# Minibinder variants against a probable dihydroxyacetone kinase regulator

The target was a probable dihydroxyacetone kinase regulator from Pseudomonadota, possibly a single domain of it.

Target sequence: MNDLRVIKTHLAIQNALIELLDEKLFEKVQVQEIIEKALINRTTFYRYYSGESDLVGKLIKEVKAEYQDLLKKRFESGNLLRFMQTIGNRLLEKRRLILALWQIKTPRHHLYDDMHMLLKNAFIAHAKRITSDDKNWAEKNWDYQAHIFATIALESHKYYFEQGKLLPIPQVFEEWIEMVQVLKSV

Starting binder: MSNIVLMAQAFSFFSGANAEEEKQVADMAEDFIKENYDDPEEKERDLKILERFRKEIEEMKKLEEEEE

Modelled complex:
Amino acid sequence: MNDLRVIKTHLAIQNALIELLDEKLFEKVQVQEIIEKALINRTTFYRYYSGESDLVGKLIKEVKAEYQDLLKKRFESGNLLRFMQTIGNRLLEKRRLILALWQIKTPRHHLYDDMHMLLKNAFIAHAKRITSDDKNWAEKNWDYQAHIFATIALESHKYYFEQGKLLPIPQVFEEWIEMVQVLKSV
Amino acid sequence: MSNIVLMAQAFSFFSGANAEEEKQVADMAEDFIKENYDDPEEKERDLKILERFRKEIEEMKKLEEEEE
Repeated sequence: MNDLRVIKTHLAIQNALIELLDEKLFEKVQVQEIIEKALINRTTFYRYYSGESDLVGKLIKEVKAEYQDLLKKRFESGNLLRFMQTIGNRLLEKRRLILALWQIKTPRHHLYDDMHMLLKNAFIAHAKRITSDDKNWAEKNWDYQAHIFATIALESHKYYFEQGKLLPIPQVFEEWIEMVQVLKSV
Repeated sequence: MSNIVLMAQAFSFFSGANAEEEKQVADMAEDFIKENYDDPEEKERDLKILERFRKEIEEMKKLEEEEE
């Protein structure tokens, strides 16, 4: 088990960042404000991070790694359920952090776009595997459908995260089907 | 095409659905295929792909029961 004091310090820094991003753009966030909200001293902050950009970059790297591992583990048999339950609980606890990081779109920090690309590529790989035996699909370009899928999936999660909820998967899928059917009948 | 089955699998898979949620999504995809497909070859093809998805769901369900 990691040192509880270290864990509490990182959570305090993360929560301070989230609160500041509710108030102002990332470009206006200063280390001094993070330190004051986290109730830590400057030396403690700089033990872990060199500045605001380094903090965000490390948080994004952590979230990306967890998301990428989730996507990868879904293709592996045997232990997927246990891993998904563990990740799901951690993502639920990190909903506020993820939403806050998604607000940051700079040339260096663009978590939403990174997750969109990861999901799009995962969809393409999945689609090609499922249709590998079908000559009708041998030359299909999945780029557009994968882009739209990734957009719908991420925006669906964002919509419910903003309400403090996990995505109600069957209900959302049913509503998506219903929307398509209504558009066809009009 | 099997877009509805692919979407059902991908949406469930990448959203972290448990076995019961995946079953519900698969049921809706099956209803969609039965109600909206005109071409018998496409219908049979997509129902076959869906049956493969249902086998994966049953495998996941067994793993969930072992974790209890």

All structures and binding outcomes described here were computed predictions, not measurements.

## 1. Q9S

With Q9S, the binder was predicted to grip the target better. In the binder's first helix, Q9 had rested against target H126, whereas the shorter serine hydrogen-bonded to it. Binder F14 also gained contact with H126, suggesting that a small polar residue let the helix settle around the histidine. This variant became the running best.

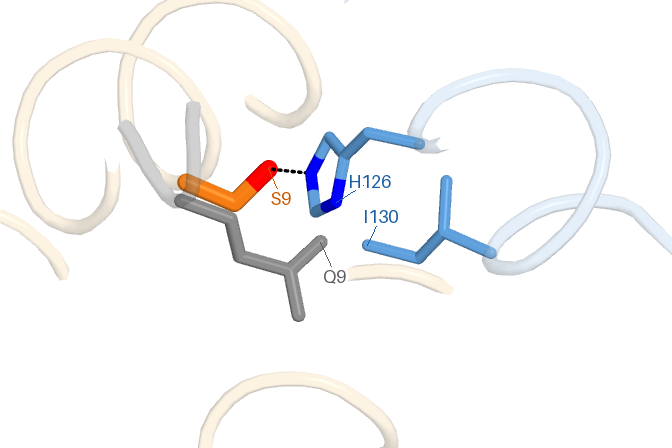
Q9S near target H126 and I130, with the old side chain in gray, the new one in orange and target residues in blue. In every panel, a dashed line is a polar contact in that particular model; the description keeps to bonds found in a majority of the models.

## 2. E64Y

Applied to the running best, E64Y was predicted to be neutral for binding. In helix 3, the glutamate had only grazed target L81 and R82. Tyrosine packed against L81, but this added hydrophobic contact apparently counted for little. The mutation was not kept.

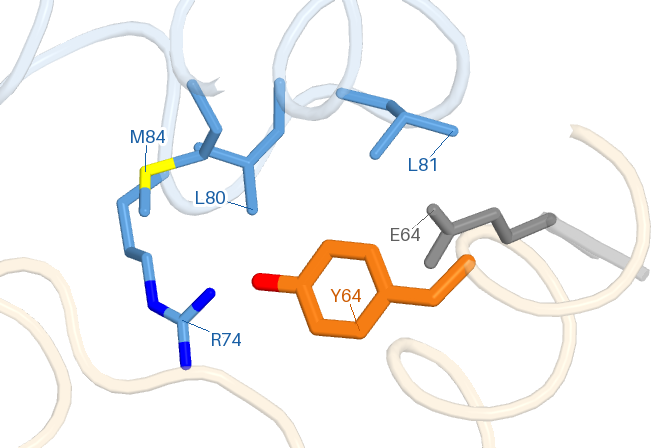
E64Y with target R74, L80, L81 and M84, the old binder overlaid on the new pose.

## 3. M28W and E67I

The M28W/E67I form gripped about as tightly as the running best in the prediction. In helix 2, tryptophan retained methionine's contacts with target F173 and E174 but traded P170 for I177. In helix 3, isoleucine reached target M84, where glutamate had skimmed G78 and N79. Binder F32 lost target V180, so packing seemed redistributed more than improved. Neither mutation was kept.

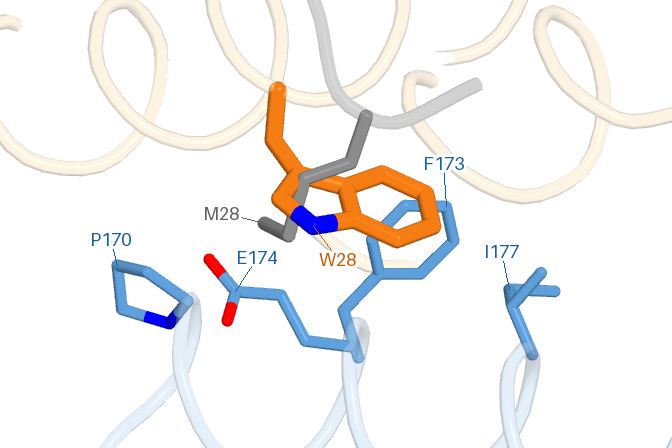
M28W beside target P170, F173, E174 and I177.

## 4. L6A and M7F

The L6A/M7F variant showed improved predicted binding. In helix 1, alanine kept leucine's contacts with target A127 and W142 but gave up F123. Phenylalanine stayed against target F149 without methionine's contact to W176, and binder A10 gained target H126. Shrinking one side chain while placing a rigid ring next door may have fitted this aromatic surface better, though neither change was isolated. Both entered the running best.

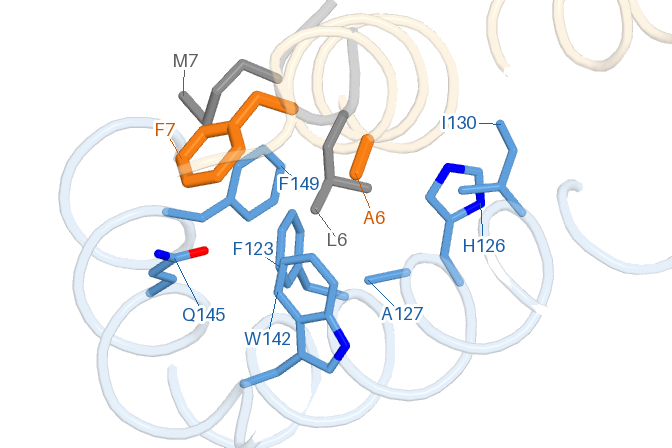
L6A and M7F among target F123, H126, A127, I130, W142, Q145 and F149.

## 5. S15D and E68D

With S15D and E68D, the modelled grip was worse. In helix 1, S15 had lain against target I169; aspartate added contact with L167 and a hydrogen bond to H157. Position 68 had no lasting target contact in either form. Placing a charge beside hydrophobic residues may have cost more than the bond returned, and binder A6 and R52 also lost packing. The pair was discarded.

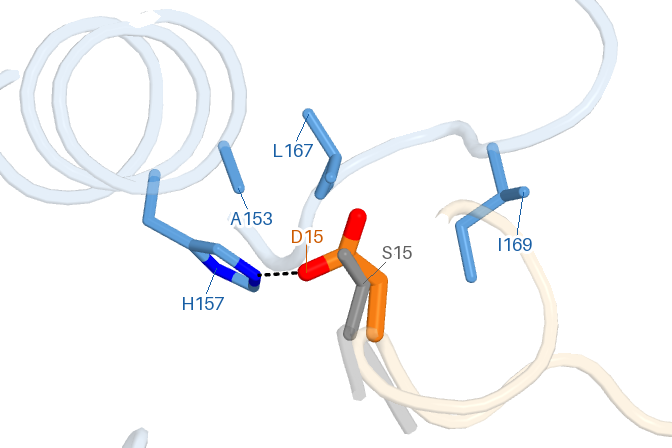
S15D with target A153, H157, L167 and I169.

## 6. F13Y

F13Y was predicted to be beneficial for binding. Both rings at this helix 1 position lay against target R74 and H126, although the backbone hydrogen bond to R74 disappeared. Binder F32 regained target I177. A hydroxyl might suit these polar neighbors, but the contacts did not clearly explain the gain. Y13 joined the running best.

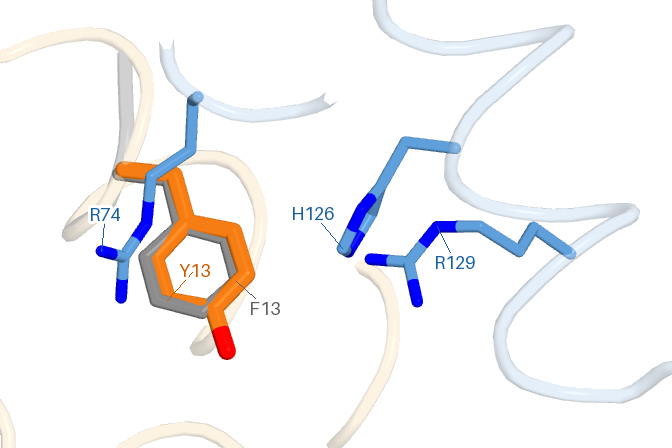
F13Y beside target R74, H126 and R129.

## 7. F7L and S9L

The F7L/S9L form was predicted to grip far less tightly, and its pose shifted. In the running best, F7 touched target F149, F173 and W176; leucine retained only F173. L9 lost serine's hydrogen bond to H126 and found no stable partner. Either loss could have unseated helix 1, and both mutations were dropped.

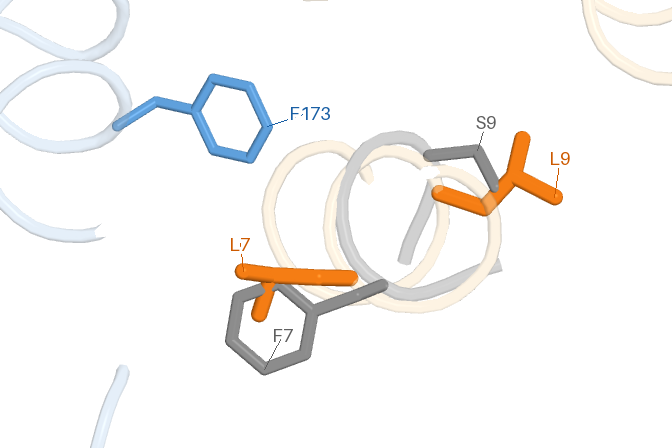
F7L and S9L with target F173, the old binder overlaid on the new pose.

## 8. F7Y and V25W

For the F7Y/V25W variant, predicted binding was severely impaired, and no reliable pose emerged. F7 had sat among target aromatics, while V25 in helix 2 had touched F173. A buried hydroxyl or an oversized tryptophan could have disrupted this region, but their effects could not be separated. The running best was unchanged.

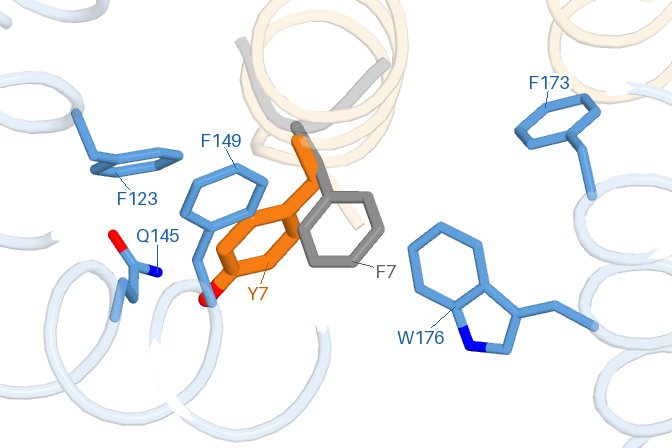
F7Y with target F123, Q145, F149, F173 and W176.

## 9. I4L and F11Y

With I4L and F11Y, the binder was predicted to hold the target better. Both positions lay in helix 1, and residue 4 only brushed target F173 and I177 in either form. Y11 preserved phenylalanine's packing against target F149, L167, I169, V172, F173 and W176, and added a hydrogen bond to the I169 backbone. That bond was a plausible source of the gain, although I4L could have contributed. Both were carried into the running best.

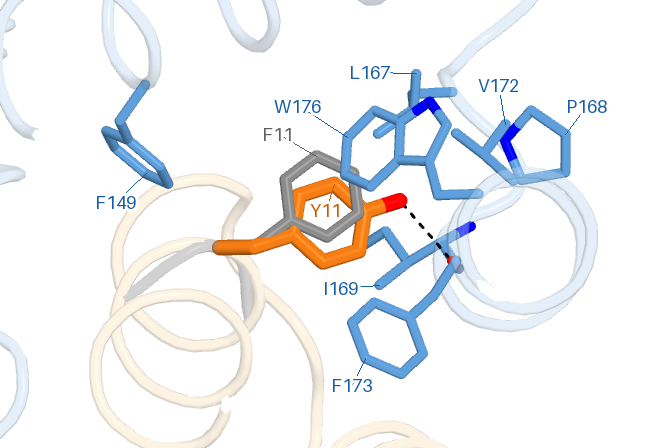
F11Y among target F149, L167, P168, I169, V172, F173 and W176.

## 10. Y11F and E64M

Together, Y11F and E64M were predicted to be detrimental to binding. Restoring phenylalanine removed the bond to the target's I169 backbone and the contact with F173. Methionine touched target L81, as glutamate had. This supported a role for the Y11 hydroxyl without proving it, since binder E56 and M60 also lost contacts with target R74. Neither mutation was retained.

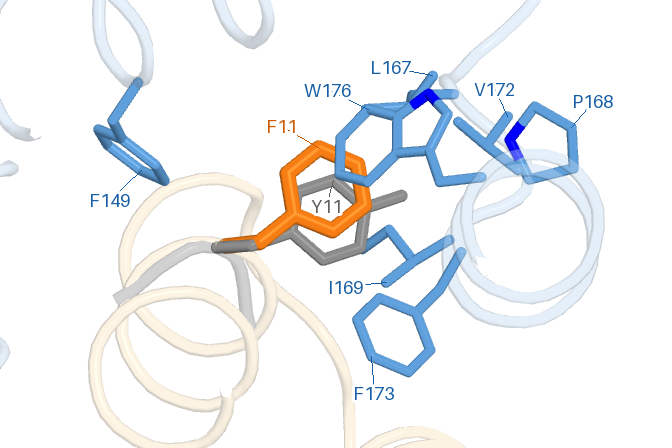
Y11F with target F149, L167, P168, I169, V172, F173 and W176.

## 11. N3I and I57Y

The N3I/I57Y form had a much weaker predicted grip. In the binder's N-terminal loop, N3 had touched target W137 and W142 and made a backbone hydrogen bond with Q145. Isoleucine packed against W142 and Q145 but lost the bond and W137, while binder M1 lost its bond to target K140. In helix 3, Y57 hydrogen-bonded to target R74, which I57 had hardly reached. A disturbed N-terminus may have outweighed that addition. The pair was set aside.

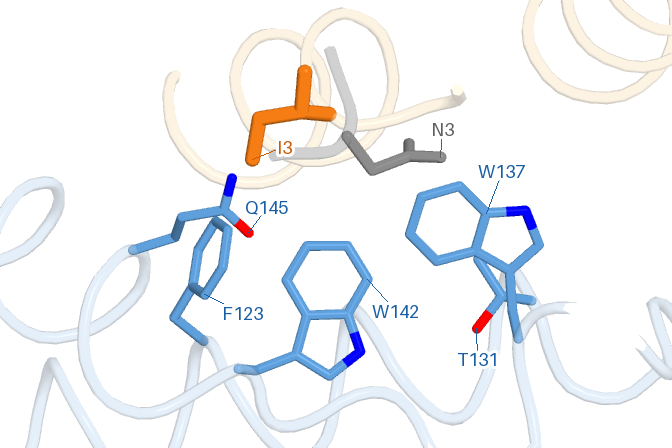
N3I near target F123, T131, W137, W142 and Q145.

## 12. E35Q

The E35Q variant was essentially unchanged in predicted binding. Both side chains at this helix 2 position made only glancing contact with target Q181, so the charge probably mattered little. E35 stayed in the running best.

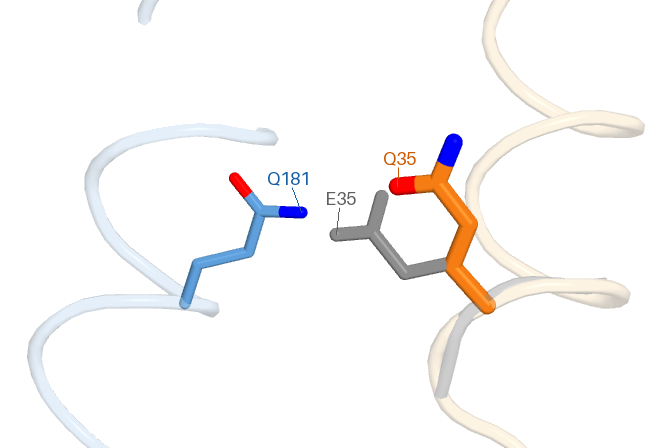
E35Q beside target Q181.

## 13. S9T and E56G

With S9T and E56G, the predicted grip was far worse, and the binder could not be placed reliably. S9 had hydrogen-bonded to target H126. E56, in helix 3, had formed a salt bridge with target R129 and a backbone hydrogen bond with R74. Glycine removed the charge and could have destabilized the helix, while threonine's extra methyl might have crowded H126. Both were rejected.

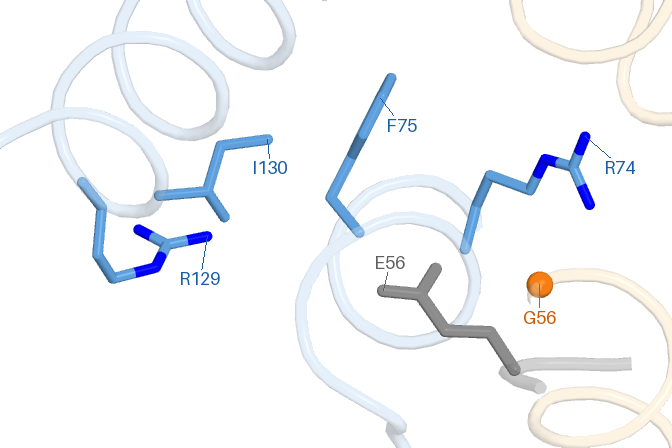
E56G with target R74, F75, R129 and I130.

## 14. R45Y

R45Y was predicted to be neutral for binding. In helix 3, arginine had touched target N136 and formed a salt bridge with D134. Tyrosine lay against D134 and hydrogen-bonded to D133, which also gained a salt bridge with binder K48. This acidic target loop seemed to accept alternative polar partners. R45 was retained.

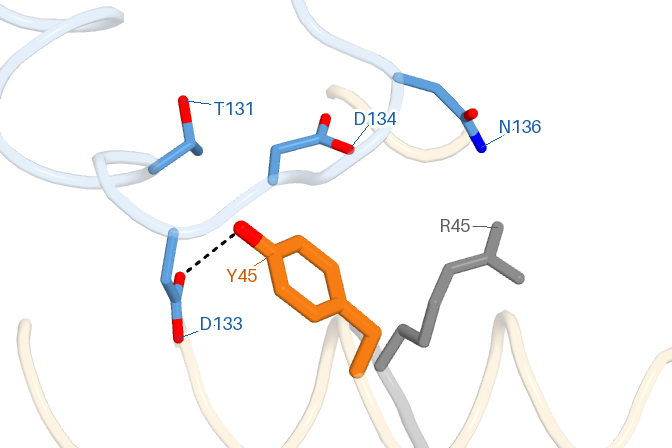
R45Y near target T131, D133, D134 and N136.

## 15. Y11S

The Y11S form was predicted to grip far less tightly and yielded no dependable pose. Serine offered a hydroxyl but no ring to fill the hydrophobic pocket around target F149, I169 and W176. This single mutation suggested that the ring's bulk was central to the interface. Y11 stayed.

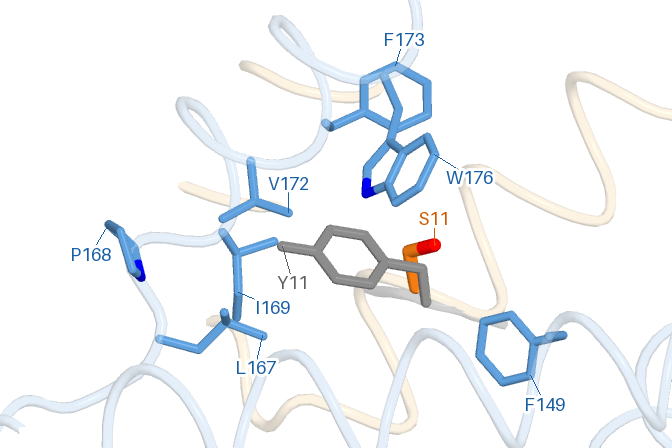
Y11S with target F149, L167, P168, I169, V172, F173 and W176.

## 16. L4Q and E64Q

The L4Q/E64Q variant was sharply impaired in predicted binding, with no trustworthy pose. L4 had only skimmed target F173 and I177, and E64 had touched L81. These modest contacts did not explain so large a loss. Since position 64 had tolerated tyrosine, a need for hydrophobicity at position 4 was possible but unproven. Both mutations were discarded.

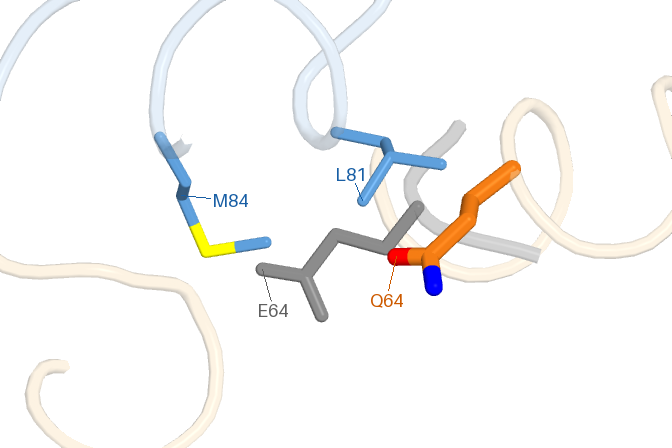
E64Q beside target L81 and M84.

## 17. S2Y and N36D

With S2Y and N36D, the modelled grip was about the same. In the N-terminal loop, tyrosine packed against target Q145, which serine had only grazed. In helix 2, aspartate kept asparagine's backbone hydrogen bond with target K184 and added a bond to Q181. These peripheral contacts were perhaps too exposed to help, and neither mutation was kept.

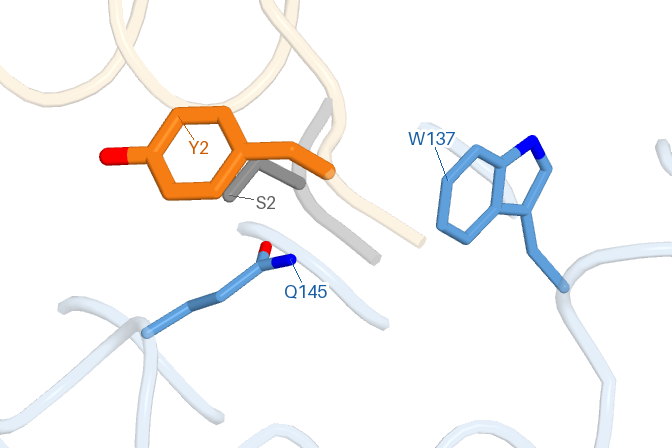
S2Y near target W137 and Q145.

## 18. The best design and what the target favored

The best design was variant 9, carrying I4L, L6A, M7F, Q9S, F11Y and F13Y, all in helix 1. Its predicted binding was far better than that of the starting binder, and its interface was modelled with confidence.

Final binder: MSNLVAFASAYSYFSGANAEEEKQVADMAEDFIKENYDDPEEKERDLKILERFRKEIEEMKKLEEEEE

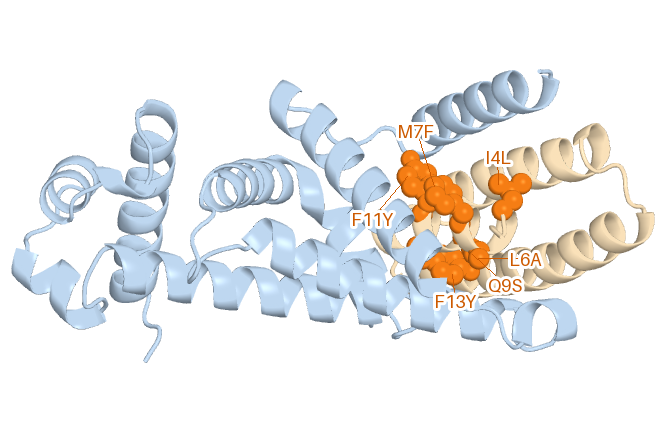
The whole final complex, with the target in pale blue, the binder in pale orange and side chains that differ from the start as orange spheres.

The predictions favored a closely fitted first helix. Binder position 11 needed an aromatic ring, preferably a tyrosine able to bond to the target's I169 backbone. Phenylalanine at 7 against target F149 and W176 worked alongside a small alanine at 6. Target H126 was best met by serine at 9 and tyrosine at 13. F14, never varied, covered target L71, L119, A122 and F149.

Around this core, binder V25, M28 and F32 supplied hydrophobic packing along the target stretch from P170 to Q181. Binder E22 and E56 complemented the charges of target R74 and R129. Extra peripheral contacts from positions 2, 36 and 64 brought no predicted gain.

The predictions argued most directly against removing the ring at 11. Paired mutations also suggested avoiding leucine or tyrosine at 7, anything larger than serine at 9, aspartate at 15 and glycine at 56. The same caution applied to isoleucine at 3, glutamine at 4 and large aromatics at 25 or 57, though none of these was tested alone.